Q: The target is a Suppressor of fused-like domain-containing protein from Pseudomonadota.

Target sequence: MAEDQTENQAEGAEGRKAEVVSLSGSPIYRYDAAPEWEPVQGEICLEQISEHIEAHLGPIGSVFHELASDLVHIDVHFLPASENQPYVRLVTSGMSDLAMTVPEGSDAPRYLELIATLPADWRLDQESMKDERWYWPVRLLKMLARFPHKHRTWLGWGHTVANGDPPEPYADGTRLDTAILLPSVSVPDGFHRLRIDDDKEIQFLAVVPMYPEEREFKLRKGTDGLLDKFADLDDIIDPTRRNVAKKRFGLF

Starting minibinder: LFLFLKVNKDGEVDPDGPGDPKDKKELEAYKKLIKKILKILKENEDSDEERFIIPVSPKIMDDVDKDELKESIKLLEEILKEIEEKLKK

The two are predicted to dock like this:
Amino acid sequence: MAEDQTENQAEGAEGRKAEVVSLSGSPIYRYDAAPEWEPVQGEICLEQISEHIEAHLGPIGSVFHELASDLVHIDVHFLPASENQPYVRLVTSGMSDLAMTVPEGSDAPRYLELIATLPADWRLDQESMKDERWYWPVRLLKMLARFPHKHRTWLGWGHTVANGDPPEPYADGTRLDTAILLPSVSVPDGFHRLRIDDDKEIQFLAVVPMYPEEREFKLRKGTDGLLDKFADLDDIIDPTRRNVAKKRFGLF
Amino acid sequence: LFLFLKVNKDGEVDPDGPGDPKDKKELEAYKKLIKKILKILKENEDSDEERFIIPVSPKIMDDVDKDELKESIKLLEEILKEIEEKLKK
């Protein structure tokens, strides 16, 4: 049986829920409209998460900090590139302040945070953040971090979430329109999990944007097939990276 | 009383914890910050921009989508009211 979750799509204009089967036999679920604005809930772990980030990835440079939050308080911590970490990193906090709704009887992790890894020259300054060309990874992280709580569901390894219904590119200049959650291959081993206490451990998963053809390939061939094509890819986001689901052009 | 920011007695902003001002000096610093942010939000109510960035401090920023602007103002005004109530005690 496939280990990935059926594709969860962002809330569509009609906000309906349906059970659909992909060509590979995997169920596809769509969610109704999210509930209205709710007070912030959960148990704050921001200090422990910030310490974990800095211990493994280096100093936090700046924070995209929600002043007004729906249901969970989400921060995105910006880590500039350095000699030891030659990538820009975006790491969430607040997503794990509240347990996700996992299937009954499941051993699935209930506490999750997300990381996006970007090229060293990704712009993070306040002026650049006004431009969706540079902002869209922050928007994506905030949407994904809030998604399982607003829809009373969960996200985990191998899950995919499309950018809308129908899916739309994250920004001008890229065709990426879907995200898959995977373990980061670019972080130290000690980063993947943070133990809070005997009852709570936070997992960290990388957000890896995908092309429409890669999403369709996964729907048709399953997660194992897609991961085989990703075998040589890292989790560093490149808006123009090679599309592993397209046939080679050299058939001429 | 939440903005999820600590503001110390000197007005320095720290993103690593919830805002829970304990004394009058911290409450006044928090009030000043909220009023600054509210001014920015209200000045943009008639803007054509779909999104704008709030510079909270040199290291801390937020964005507000145009369609979320009124809800953000409402929430911050409620927090400001709570701070003002605490300052009267």

A: Nothing here has been made or tested, so structures and binding effects alike are predictions.

Q: The first mutant is R51→N. This binder strand arginine hydrogen-bonds to the backbone of target M129 and K130, rests against K130 and Y135, and forms a salt bridge with E132, though it lies near the positive R139. What happens?

A: The edit is predicted to be damaging, and the starting design remains the baseline. The mutant has no reliable placement on the target. Asparagine probably lacks the reach and charge to replace arginine.

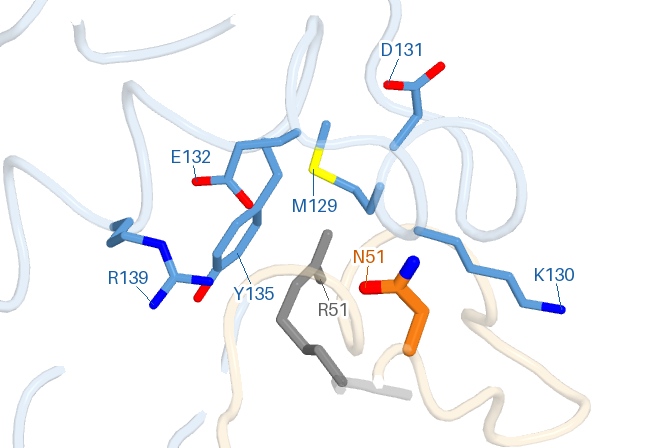
R51→N overlaid on the baseline pose near target M129, K130, E132 and Y135, with the old side chain gray, the new one orange and target residues blue. These views use one predicted model apiece and draw its polar contacts as dashes; a bond that most other predictions lack is treated as absent in the text.

Q: What about I60→N? Binder I60 sits in a strand and leans on target H65.

A: It is predicted to be damaging and is dropped. Again the binding pose is uncertain. A polar amide may be a poor substitute for a nonpolar, strand-favoring side chain.

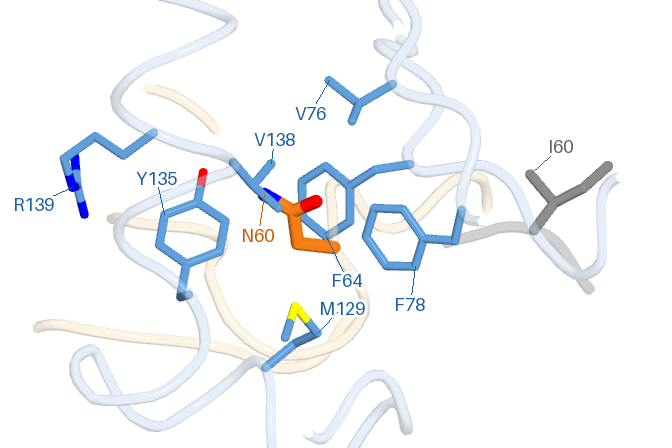
I60→N overlaid on the baseline pose, with target F64, M129 and Y135.

Q: And G17→N, at a binder loop glycine that only grazes target L46?

A: This is predicted to be tolerated, with no real gain, so the baseline stands. N17 finds no lasting partner. Binder F2 picks up target L67 and binder L3 picks up I44 and H73, while binder F4 loses V40, I44 and its backbone bond to H65. Those shifts may cancel out.

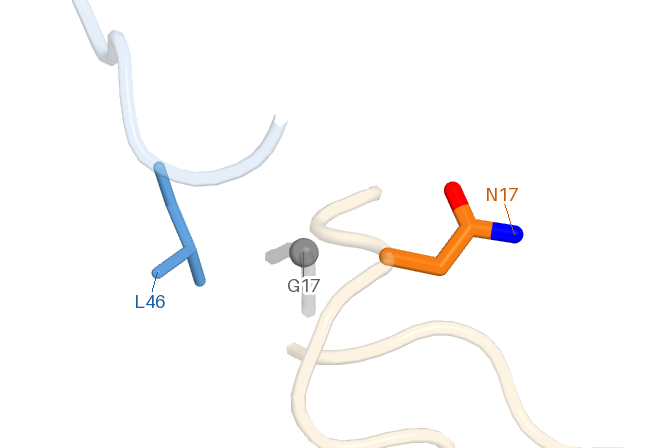
G17→N beside target L46.

Q: Next is D62→N. The binder's strand aspartate lies against target H65 and L67.

A: The edit is predicted to be strongly advantageous and gives a new baseline. N62 hydrogen-bonds to H65, as does the backbone of binder D63. Binder I53 and P55 meet target Q126, while R51 and I53 stop packing against K130. Removing a charge beside the nonpolar L67 plausibly lets the strand settle.

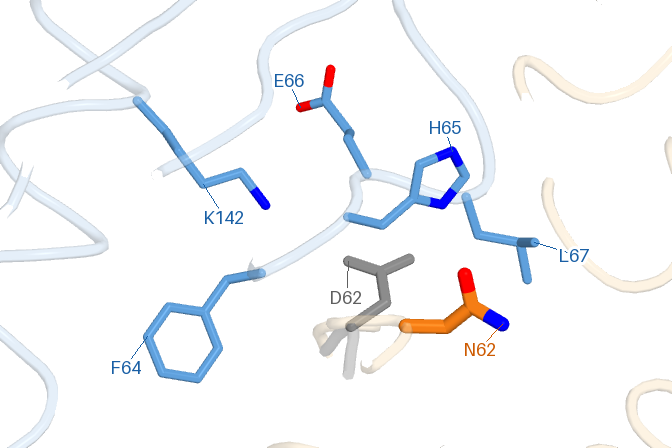
D62→N with target F64, H65, E66 and L67.

Q: How does G17→P fare, replacing that glycine at the edge of target L46?

A: Proline is predicted to be advantageous and joins the baseline. It nestles against target E47. Its ring adds nonpolar surface and may stiffen the loop in a way asparagine cannot.

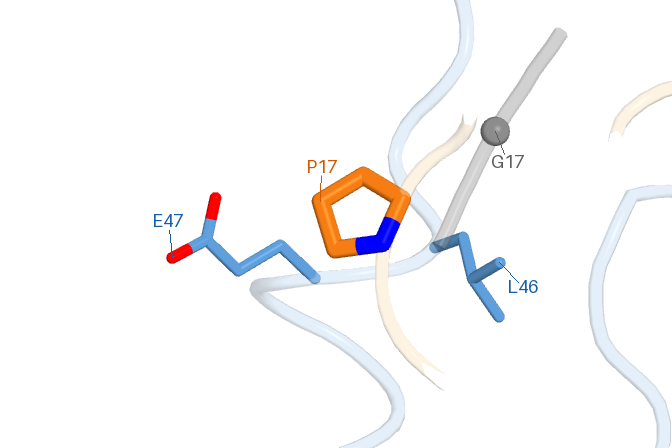
G17→P near target L46 and E47, with the old binder overlaid on the new pose.

Q: Binder E71, in a helix, rests on target W37. What does E71→A do?

A: It is predicted to be severely damaging, so E71 stays. Alanine keeps no consistent contact with the target, probably because it is too short to reach the tryptophan ring.

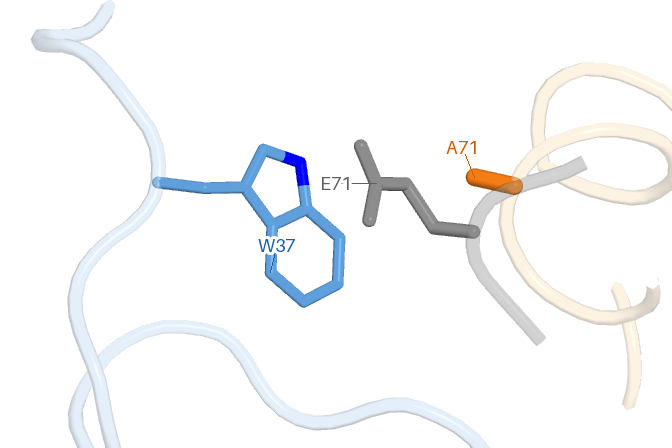
E71→A beside target W37.

Q: Consider F4→I. This binder loop phenylalanine packs against target V40, I44 and H73.

A: That edit is predicted to be damaging and is set aside. Isoleucine leaves those partners and only brushes H65. Binder L3 loses its backbone bond to H65, although I53 gains one to target Q126. The patch seems to need the breadth of an aromatic ring.

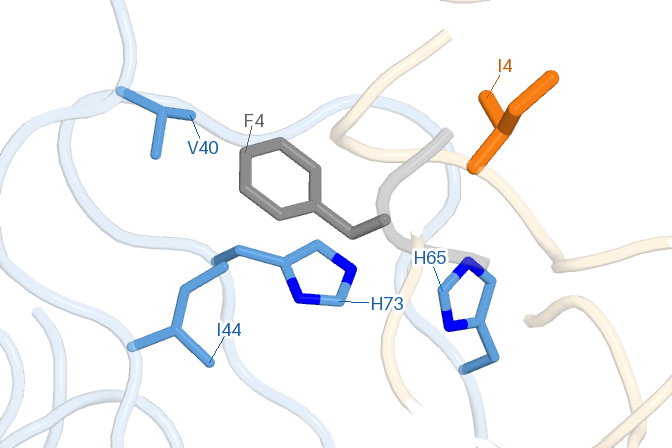
F4→I with target V40, I44, H65 and H73.

Q: What of I60→T, at the binder isoleucine lying on target H65?

A: Threonine is predicted to be highly damaging, and the baseline is unchanged. No dependable pose emerges. Threonine is branched like isoleucine, so together with the asparagine result this suggests a need for size or nonpolar character beyond branching alone.

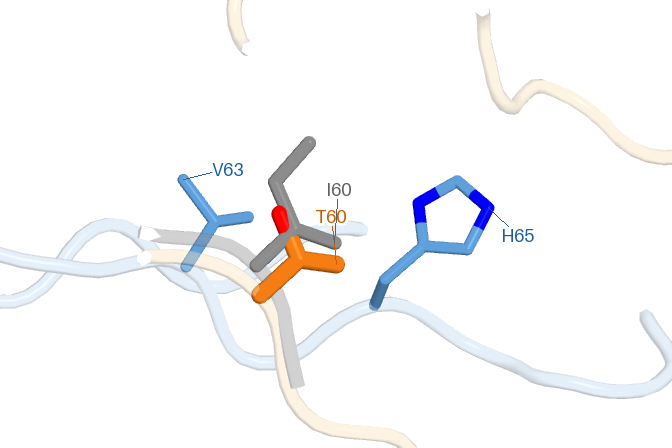
I60→T with target V63 and H65.

Q: This mutant combines L5→Q, R51→F and D63→Y. Binder loop residue L5 touches target H65, and R51 engages M129, E132 and Y135. Strand residue D63 pairs its backbone with H65, and both contacts and hydrogen-bonds to Y135.

A: Together they are predicted to be very damaging, and none is kept. The binder cannot be placed with confidence. Losing the arginine's salt bridge would fit the R51→N result, but no single edit can be blamed.

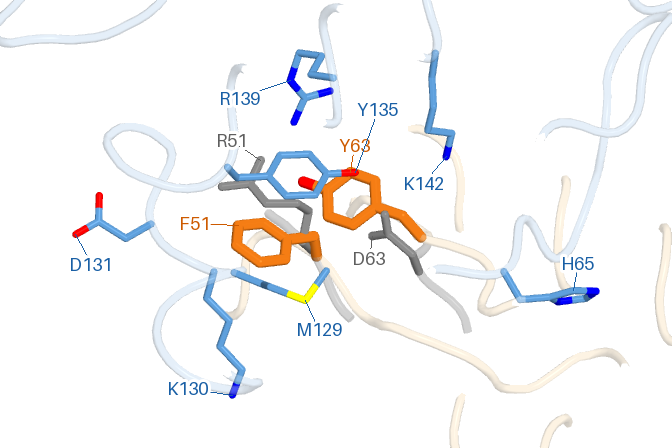
R51→F and D63→Y overlaid on the baseline pose, with target H65, M129, Y135 and R139.

Q: And M61→I? This binder strand methionine pairs its backbone with target V63 and H65 and packs against F64.

A: The change is predicted to be advantageous and enters the baseline. I61 keeps the backbone pairing but not the F64 contact. Binder L3 now reaches target L67, I60 reaches V63, and E68 forms a salt bridge with K142. Isoleucine's preference for strands may steady the pairing.

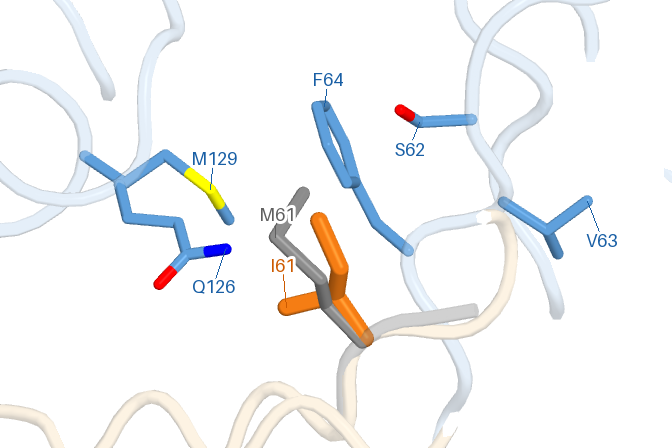
M61→I with target V63, F64, Q126 and M129.

Q: Now take L5→A, I60→V and E71→K together. Binder L5 touches target H65, I60 touches V63 and H65, and E71 touches W37.

A: The set is predicted to be badly damaging and is discarded. A5 hardly reaches H65, V60 holds H65 but loses V63, and K71 still lies on W37. Binder F4 takes over L3's contacts with H65 and L67 and leaves V40, while P15 meets V63. Smaller side chains may loosen the packing, though the charge reversal could also matter.

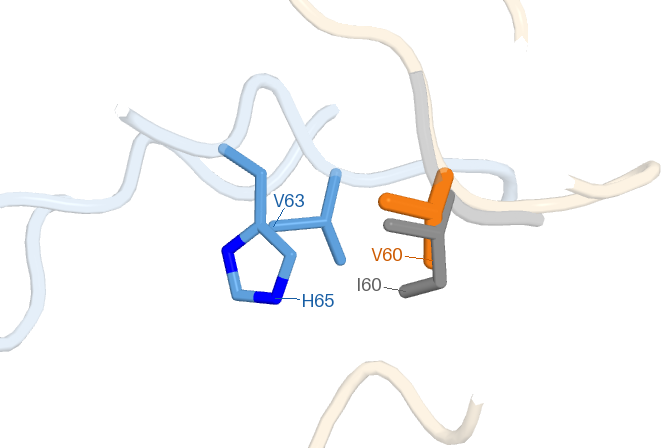
I60→V with target V63 and H65.

Q: What about L5→F, N62→V and D63→I? Binder L5 rests on target H65 and N62 hydrogen-bonds to it. D63 pairs its backbone with H65, contacts M129 and Y135, and hydrogen-bonds to Y135.

A: This combination is predicted to be advantageous and becomes the baseline. F5 lies on H65, and V62 on H65 and L67. I63 keeps the backbone pairing and packs against F64, M129 and Y135. Binder I61 gains M129, while I53 loses a contact with K130. Nonpolar packing appears to outweigh the lost side-chain hydrogen bonds, but the credit cannot be divided among the edits.

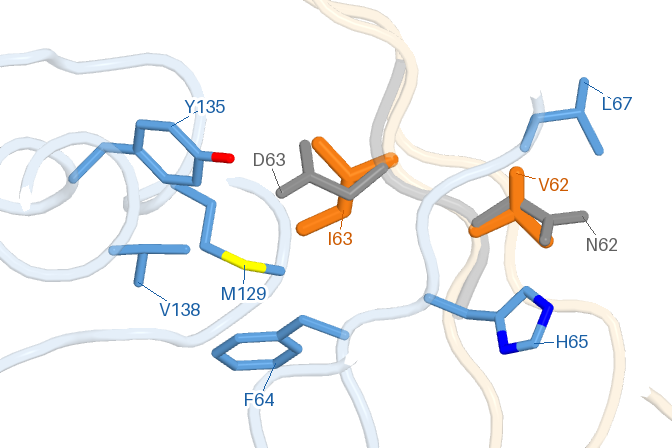
N62→V and D63→I with target F64, H65, L67, M129 and Y135.

Q: How does F4→L do, at the binder ring that covers target V40, I44 and H73?

A: Leucine is predicted to be damaging, so F4 stays. L4 gives up that patch and makes a backbone bond to H65. Binder L3 loses H65 and L67, and D16 loses L46. As with isoleucine, being nonpolar seems insufficient without the ring.

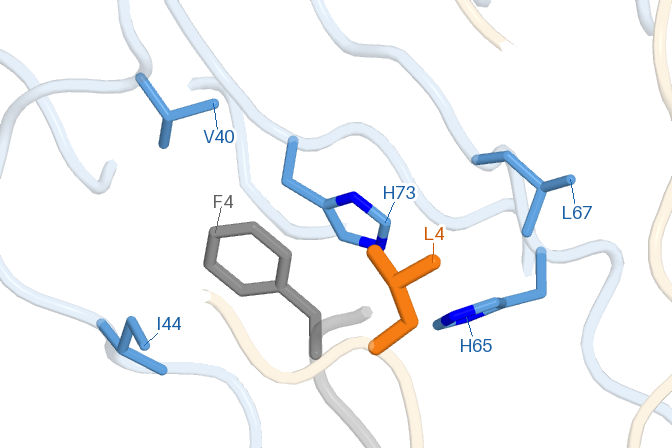
F4→L with target V40, I44, H65, L67 and H73.

Q: Suppose F4→L comes with D16→S and I60→F. Binder F4 covers target V40, I44 and H73, and I60 touches V63 and H65. Loop residue D16 contacts L46 and the similarly charged E47.

A: The mutant is predicted to be heavily damaging and is not adopted. L4 again bonds to H65 while L3 loses H65 and L67. S16 has no stable contact, and F60 retains V63 and H65. F4→L probably accounts for part of the loss, given its result alone, but the other edits cannot be judged separately.

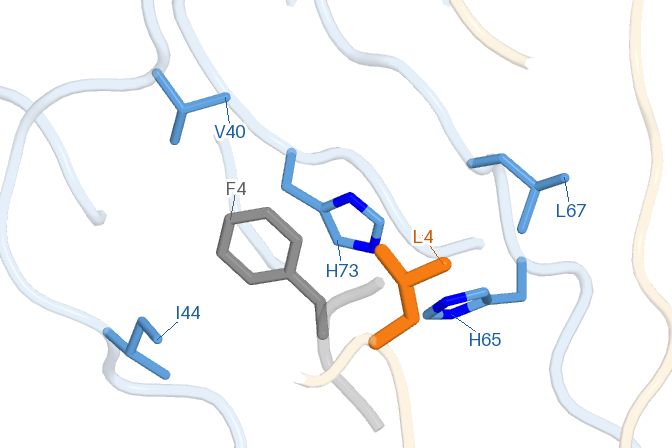
F4→L with target V40, I44, H65, L67 and H73.

Q: Which design is best overall?

A: The baseline carrying L5→F, G17→P, M61→I, D62→V (by way of asparagine) and D63→I. It has a confidently modelled interface and is predicted to bind far better than the start.

Its sequence: LFLFFKVNKDGEVDPDPPGDPKDKKELEAYKKLIKKILKILKENEDSDEERFIIPVSPKIIVIVDKDELKESIKLLEEILKEIEEKLKK

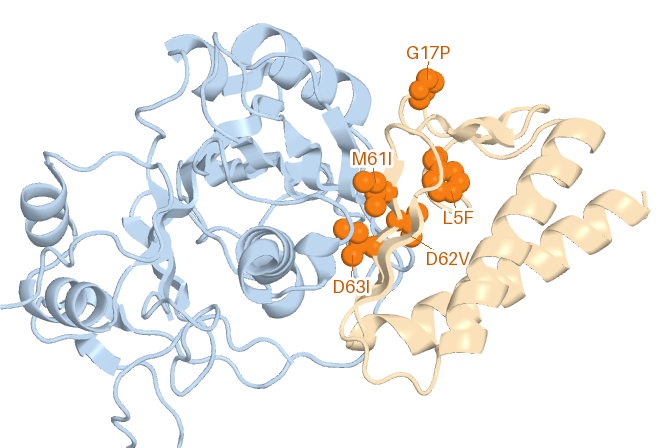
The final complex, with the target pale blue, the binder pale orange and side chains that differ from the start as orange spheres.

Q: What does this target want from a binder?

A: The predictions favor a binder strand at positions 60 to 63 whose backbone pairs with target V63 and H65. They favor branched, nonpolar side chains along it, covering target V63, F64, H65, L67, M129 and Y135, although valine 62 and isoleucine 63 are supported only jointly with phenylalanine 5.

Around that strand, they favor an aromatic ring at binder position 4 for target V40, I44 and H73, and proline at 17 beside E47. Arginine at 51 suits E132 and the backbone of M129 and K130, and glutamate at 71 reaches W37. They disfavor asparagine or threonine at 60, aspartate at 62, leucine or isoleucine at 4, asparagine at 51 and alanine at 71.